The target is a (2Fe-2S)-binding protein from Bacteroidota: MENNKIDRSEFMKQVGISFGAILLMNCLQACDSGGEVPDPNPGGNSGKVDFVLDLNNATYAVLKNKGGNVVVKPQNIIVARTNTDTFIAVSAICTHQASTINYRAASNDFLCPNHLSEFTADGTVQKGPATTPLKKYLVSVDVTNNTVRIFE

The starting design is a 72-residue minibinder: SSEEEFEAWLPEATKMYLDRVKSPKKRRLIREASKLIKEDFEELKKKGITEKQRTELVPEFIKAFIAIENMP

The two are predicted to dock like this:
């Protein structure tokens, strides 16, 4: 059977992203496991970010893959592994209206989905309406222990 | 209103990704993703979408476009 429309199931397989997350929010009791992660550095420096992500932990295992990224909710920091196998970390909160940003591996930049502000890998504003850069964090990688340290 | 912002957002986001991707296959997938997102918007409209829902769901909608662009 040939037609010009792609089946929803076939589309989901091709893109690897499930709109099922949207349907799940409409139909089931959602549990936001990403927003409730323990502070990886409880009792750290007053106001200074310094914590370690264990990539063997299921929550952070996505960072084993090029283009993988995660938002660390207690600190609101997005951490990404680039297609050139480096790590970057910036504030995950868009400076326009506080939306959570997305990482785009193809261009190695960040997109605020609400009004489509763009930020470079270093947090610099690439396209408005945002006018203030994202805070950039320092990253140190321990390949032996599979950990990533995020600090300022 | 939140509903009007959702309705204006989708065409703008779709145009952004059609300008970015050149592969006919990827462009077709962007259009199909846009159609599926529109269907989800209509469902949210029936439920009275709020500003909070917009800021929580739009990042998820955009992930479809990002994934299509990242395809080999």
């Amino acid at each position: 059977m040939e037609n010009n429309k792609i089946d929803r199931s076939e589309f989901m397989k091709q893109v690897g992203i499930s709109f099922g997350a949207i349907l799940l929010m409409n139909c089931l009791q959602a549990c936001d496991s990403g927003g409730e992660v323990p502070d990886p550095n409880p009792g750290g420096n007053s106001g200074k970010v310094d914590f370690v992500l264990d990539l063997n932990n299921a929550t952070y295992a996505v960072l084993k893959n090029k283009g993988g990224n995660v938002v660390v909710k207690p600190q609101n920091i997005i951490v990404a592994r680039t297609n050139t196998d480096t790590f970057i970390a910036v504030s995950a909160i868009c400076t326009h209206q506080a939306s959570t940003i997305n990482y785009r591996a193809a261009s190695n930049d960040f997109l605020c989905p609400n009004h489509l502000s763009e930020f470079t890998a270093d947090g610099t504003v690439q396209k408005g309406p945002a006018t203030t850069p994202l805070k950039k964090y320092l990253v140190s990688v321990d390949v032996t222990n599979n950990t990533v340290r995020i600090f300022e | 209103s939140s509903e009007e912002e959702f309705e204006a957002w989708l065409p703008e986001a779709t145009k952004m990704y059609l300008d970015r991707v050149k592969s006919p296959k990827k462009r077709r997938l962007i259009r199909e993703a846009s159609k599926l997102i529109k269907e989800d918007f209509e469902e949210l409209k029936k439920k009275g979408i709020t500003e909070k829902q917009r800021t929580e769901l739009v990042p998820e909608f955009i992930k479809a476009f990002i994934a299509i662009e990242n395809m080999p």

The binder's three helices face two parts of the target. One lies near the N-terminus, around Phe11, Val15 and Phe19, and the other comprises the strands and loops from Asn102 to Leu116. All structures and outcomes here are computed, and none was measured in a lab. Each design makes one substitution in the template, meaning the best design so far.

## Position 29, valine

Binder Leu29, in helix 2, rests against target Phe11. Is predicted binding gained or reduced with p.Leu29Val?

It is greatly reduced, and Leu29 stays. The variant cannot be placed reliably on the target, so its contacts are unknown. Valine is shorter and less suited to a helix, and may fail to reach the aromatic ring.

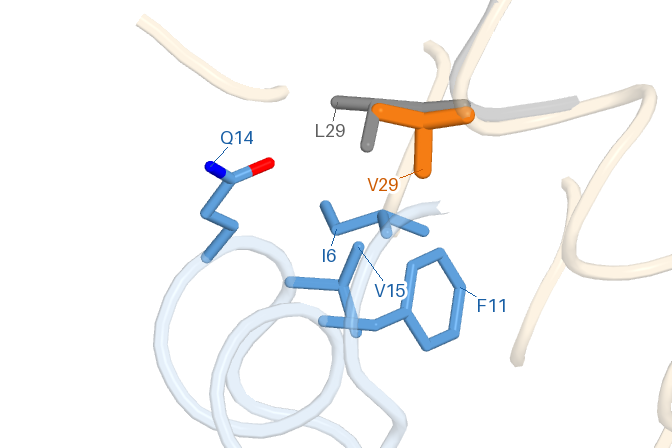
The p.Leu29Val variant is laid onto the earlier pose, with the old side chain gray, the new one orange, and target Ile6, Phe11, Gln14 and Val15 blue. Here and below, any dashes link polar atoms that lie close in one sampled model; the text follows the consensus of the predictions, so the two can differ.

## Position 58, arginine

Binder Val58, in helix 3, touches target Pro113. Is p.Val58Arg an improvement or a regression?

It is a large predicted improvement and becomes the template. Arg58 lies along target Pro113 and Asn114 and hydrogen-bonds to the Asn114 backbone, suggesting that a long hydrogen-bond donor suits this loop. The binder also shifts, losing hydrogen bonds from its Tyr17 to target Arg104 and from its Asn70 to the target's Ala106 backbone.

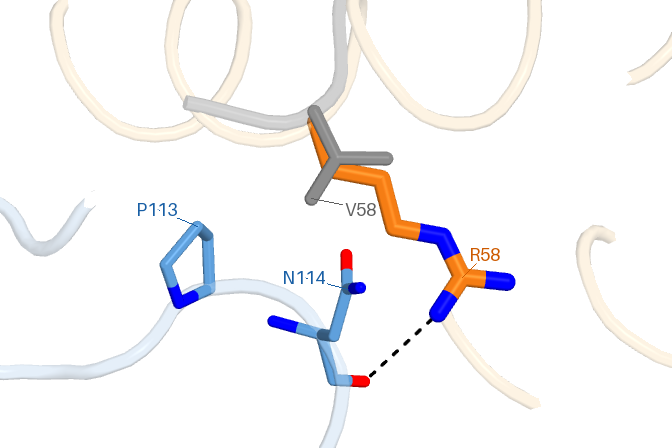
The substitution p.Val58Arg is shown with target Pro113 and Asn114.

## Position 5, phenylalanine

Binder Glu5, in helix 1, has no consistent partner on the target. Does p.Glu5Phe weaken binding?

No, predicted binding looks unaffected. The new ring meets target His115, but that contact apparently adds little, and the template keeps Glu5.

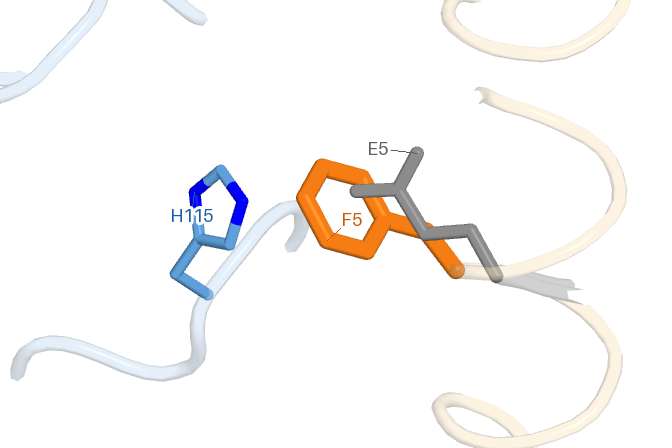
The substitution p.Glu5Phe is shown with target His115.

## Position 59, serine

Binder Pro59, in helix 3, sits against target Pro113. Does p.Pro59Ser help or hurt?

It helps predicted binding, and Ser59 joins the template. Serine only grazes target Asn102 and Pro113, and binder Arg58 loses its backbone hydrogen bond as the binder moves. The contacts do not explain the gain, though removing proline may relax the helix.

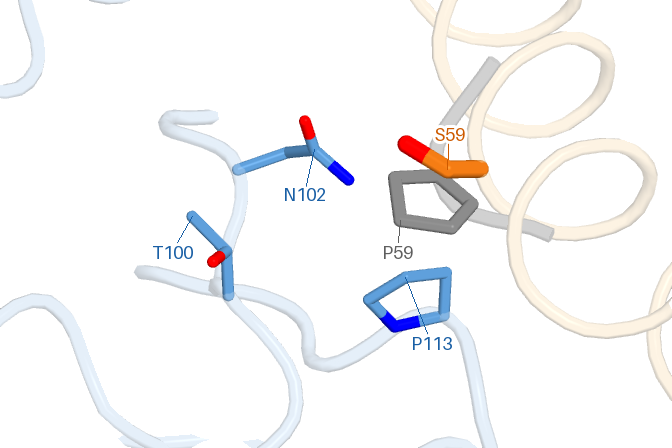
The substitution p.Pro59Ser is shown with target Thr100, Asn102 and Pro113.

## Position 33, aspartate

Binder Ala33, in helix 2, nestles against target Phe11. Is binding gained or reduced with p.Ala33Asp?

It is predicted to fall sharply, so Ala33 stays. The binder shifts, and Asp33 merely brushes target Met12. A carboxylate is probably too costly to bury against the target's hydrophobic Phe11.

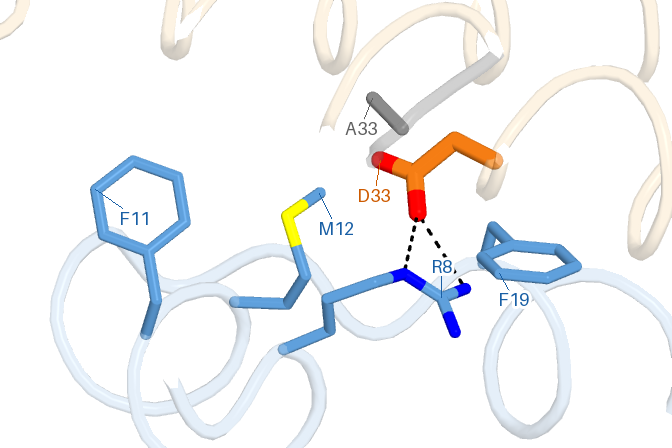
The substitution p.Ala33Asp is shown with target Arg8, Phe11, Met12 and Phe19.

## Position 56, tyrosine

Binder Glu56, in helix 3, skims target Cys27. Is p.Glu56Tyr an improvement or a regression over the template?

Neither; it is predicted to perform on par and is not kept. Tyrosine finds no lasting target contact. In the altered pose, binder Arg58 regains its bond to the target's Asn114 backbone, without evident benefit.

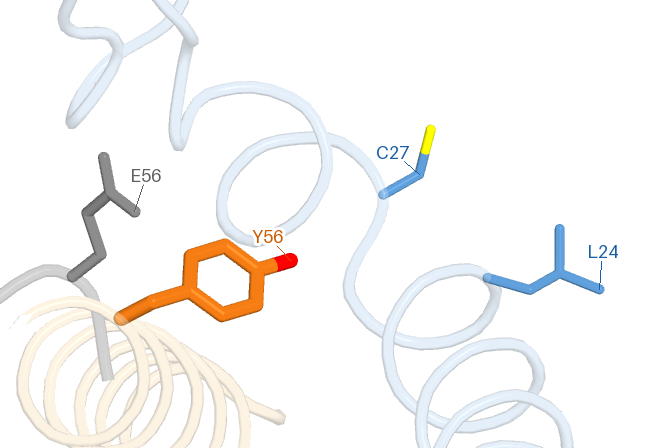
The substitution p.Glu56Tyr is shown with target Leu24 and Cys27.

## Position 16, lysine

Binder Met16, in helix 1, lies against target Leu111 and Leu116. Does p.Met16Lys weaken binding?

Yes, predicted binding is much weaker, and Met16 stays. As the binder moves, lysine keeps target Leu116 but loses Leu111, and forms a salt bridge with target Glu118 near the positively charged Lys127. Lost hydrophobic packing and charge repulsion probably outweigh the salt bridge.

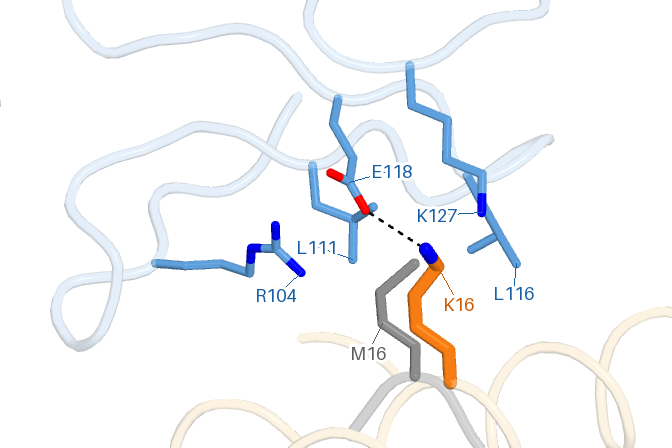
The substitution p.Met16Lys is shown with target Arg104, Leu111, Leu116, Glu118 and Lys127.

## Position 12, lysine

Binder Glu12, in helix 1, leans on target Leu116. Does p.Glu12Lys help or hurt?

Neither, according to the prediction, so Glu12 remains. Lysine touches the same leucine despite a shift in pose, suggesting that this contact depends more on side-chain carbons than on charge.

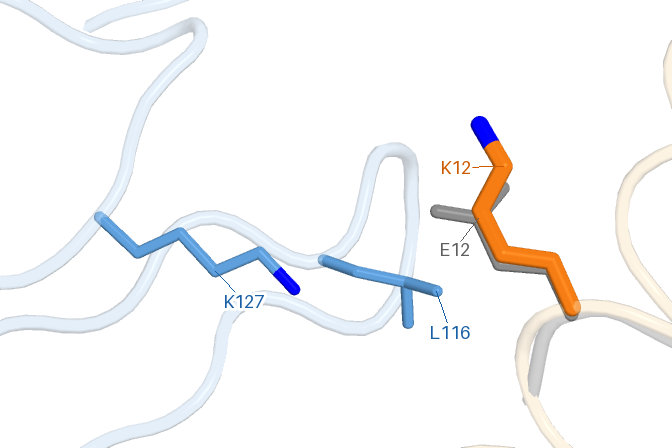
The substitution p.Glu12Lys is shown with target Leu116 and Lys127.

## Position 20, glutamate

Binder Arg20, in helix 1, hydrogen-bonds to target Ser107 and lies against target Arg104, which shares its positive charge. Is binding gained or reduced with p.Arg20Glu?

Computed binding is greatly reduced, and Arg20 stays. Glutamate makes no stable target contact. The binder shifts so that its Ile62 meets target Asn102, while its Trp9 and Glu12 leave target Leu116. Arginine's reach and hydrogen bonding seem to matter more than the repulsion.

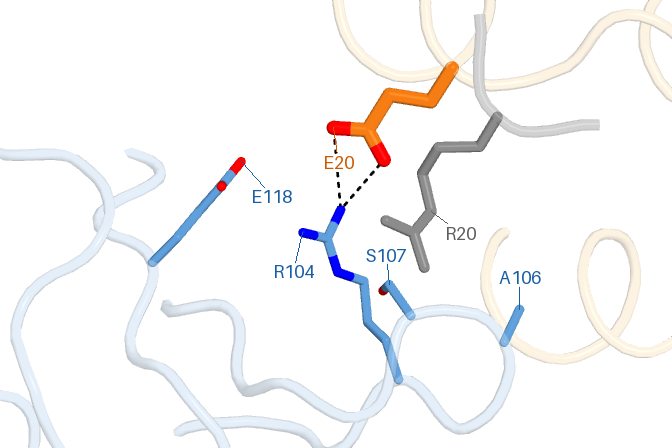
The substitution p.Arg20Glu is shown with target Arg104, Ala106, Ser107 and Glu118.

## Position 55, valine

Binder Thr55, in helix 3, lightly contacts target Ser99 and Asn114. Is p.Thr55Val an improvement or a regression?

Neither; modelled binding is comparable, and Thr55 remains. Valine settles against target Asn114, and in the shifted pose binder Arg58 bonds to that residue's backbone while binder Ala64 meets target Phe19. Extra contacts need not improve a design.

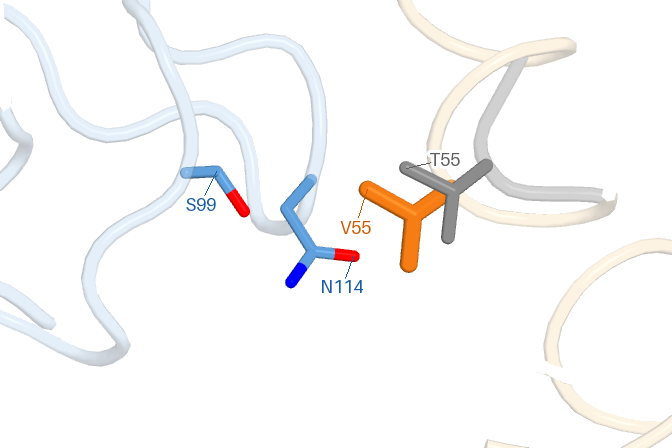
The substitution p.Thr55Val is shown with target Ser99 and Asn114.

## Position 39, glycine

Binder Glu39, in helix 2, forms a salt bridge with target Arg8 in the starting design, but only grazes target Lys5 in the template. Does p.Glu39Gly weaken binding?

No, predicted binding holds steady, and the template is unchanged. The pose moves and glycine has no regular partner, but there was probably little left to lose here.

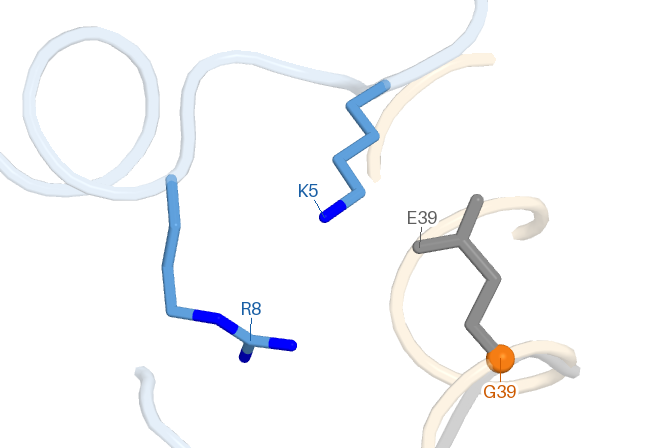
The substitution p.Glu39Gly is shown with target Lys5 and Arg8.

## Position 59, phenylalanine

Binder Ser59 makes only glancing contact with target Asn102 and Pro113. Does p.Ser59Phe help or hurt?

Neither, as computed, so Ser59 stays. The ring contacts target Ser99, Pro113 and Asn114. With the binder repositioned, its Arg58 recovers the backbone hydrogen bond, but its Trp9 leaves target Leu116. That such different residues perform alike suggests the earlier gain comes from removing proline.

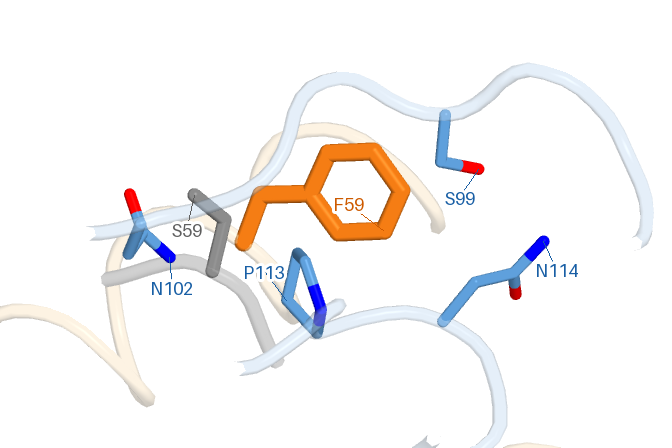
The substitution p.Ser59Phe is shown with target Ser99, Asn102, Pro113 and Asn114.

## Position 20, aspartate

Binder Arg20 still touches target Arg104 and hydrogen-bonds to target Ser107. Is binding gained or reduced with p.Arg20Asp?

Predicted binding drops steeply, and Arg20 is retained. No trustworthy arrangement of the complex emerges, so contacts cannot supply the reason. Like glutamate, aspartate presumably lacks arginine's reach and hydrogen-bond donors.

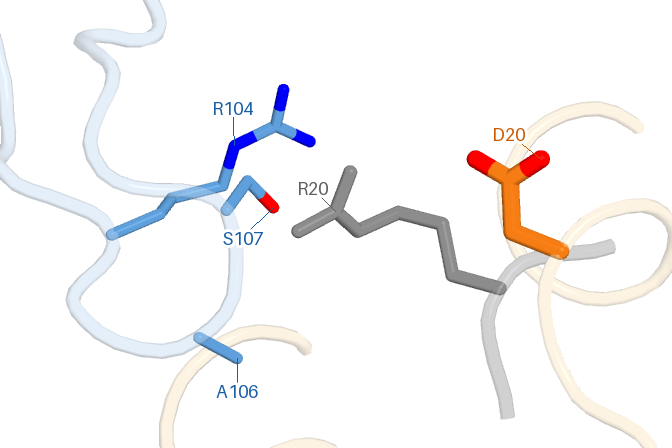
The substitution p.Arg20Asp is shown with target Arg104, Ala106 and Ser107.

## Position 61, leucine

Binder Phe61, in helix 3, makes no sustained contact with the target. Is p.Phe61Leu an improvement or a regression?

It is a predicted improvement and becomes the template. Leucine has no steady target partner either, but the pose changes. Binder Leu36 and Ile37 now meet target Phe19, and Leu36 gains a backbone hydrogen bond with target Arg8, while binder Arg58 loses a hydrogen bond to target Asn114. The effect seems indirect, perhaps because a smaller side chain lets helix 2 settle differently.

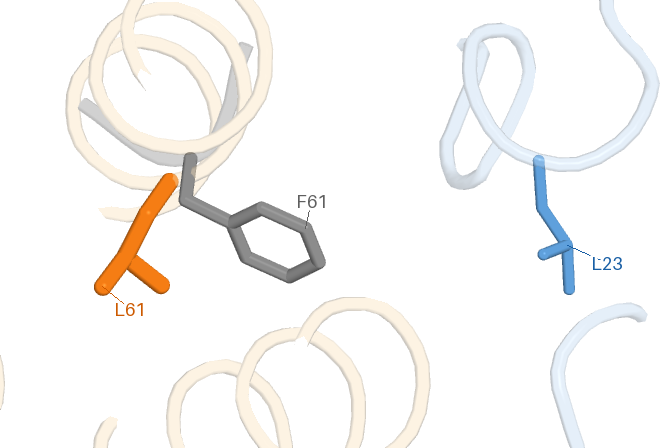
The substitution p.Phe61Leu is shown with target Leu23.

## Position 70, leucine

Binder Asn70, at the end of helix 3, brushes target Ala105 and Ala106. Does p.Asn70Leu weaken binding?

No, expected binding is about the same, and Asn70 remains. Leucine fits more closely against both alanines, but binder Arg20 loses its packing with target Arg104, and binder Leu36 its hydrogen bond with target Arg8. These changes may cancel.

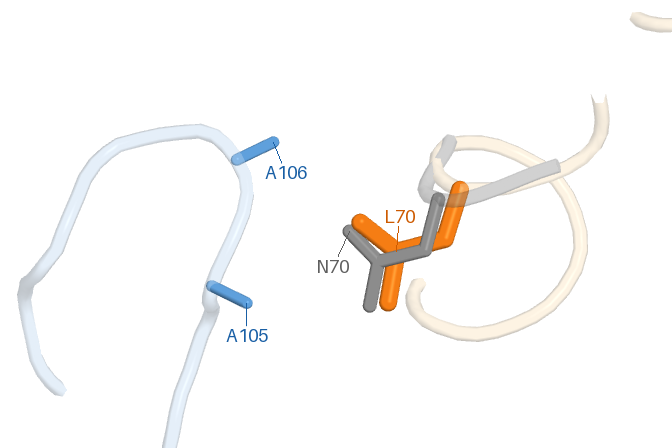
The substitution p.Asn70Leu is shown with target Ala105 and Ala106.

## Position 17, phenylalanine

Binder Tyr17, in helix 1, rests on target Leu111. Does p.Tyr17Phe help or hurt?

Neither, by prediction, and Tyr17 stays. Phenylalanine touches target Leu111 and Arg104, while binder Leu36 and Glu56 lose contact with target Phe19 and Ile22, respectively. The hydroxyl appears dispensable in this template.

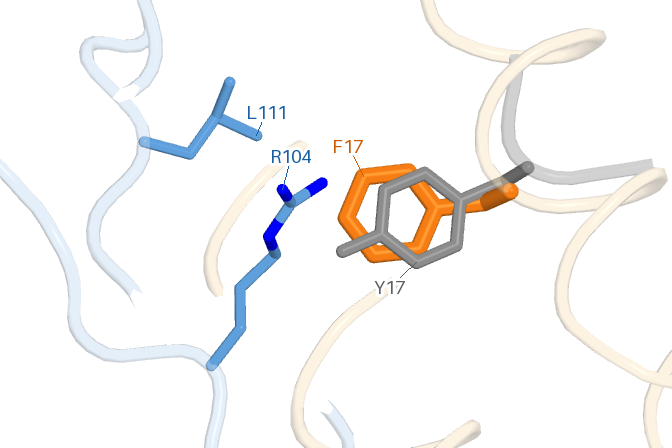
The substitution p.Tyr17Phe is shown with target Arg104 and Leu111.

## What does this target want from a binder?

The best design carries p.Val58Arg, p.Pro59Ser and p.Phe61Leu. Its interface is confidently modelled, and it is predicted to bind far better than the start.

Its sequence is: SSEEEFEAWLPEATKMYLDRVKSPKKRRLIREASKLIKEDFEELKKKGITEKQRTELRSELIKAFIAIENMP

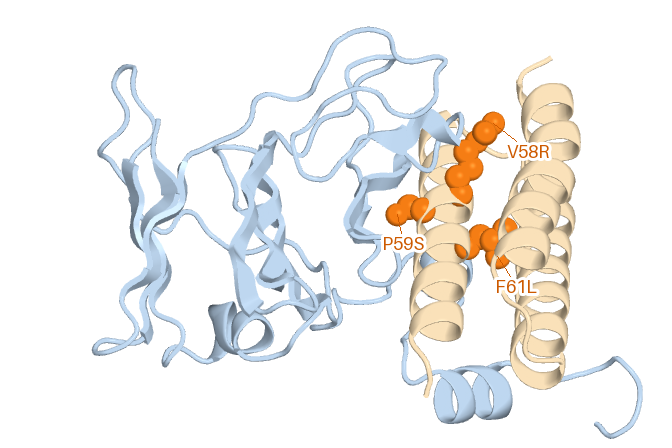
The final complex is shown with the target pale blue, the binder pale orange, and the side chains that differ from the start as orange spheres.

The predictions favor hydrophobic side chains against both parts of the site. Binder Leu29, Ala33, Leu36, Ile37, Ala64, Ile68 and Met71 cover the patch formed by target Phe11, Val15 and Phe19. Binder Trp9, Met16, Tyr17 and Ile62 cover the surface formed by target Leu111, Pro113 and Leu116, with either tyrosine or phenylalanine serving at position 17.

They also favor arginine at binder position 20, reaching target Arg104 and Ser107, and at position 58, reaching target Pro113 and Asn114. Within helix 3, they prefer serine or phenylalanine to proline at 59, and leucine to phenylalanine at 61. The substitutions tried at binder positions 5, 12, 39, 55, 56 and 70 make little predicted difference, even when they add contacts.

The predictions argue against shortening binder Leu29 to valine, placing aspartate at 33 or lysine at 16 against hydrophobic target surfaces, and making position 20 acidic, however inviting the target's nearby Arg104 looks.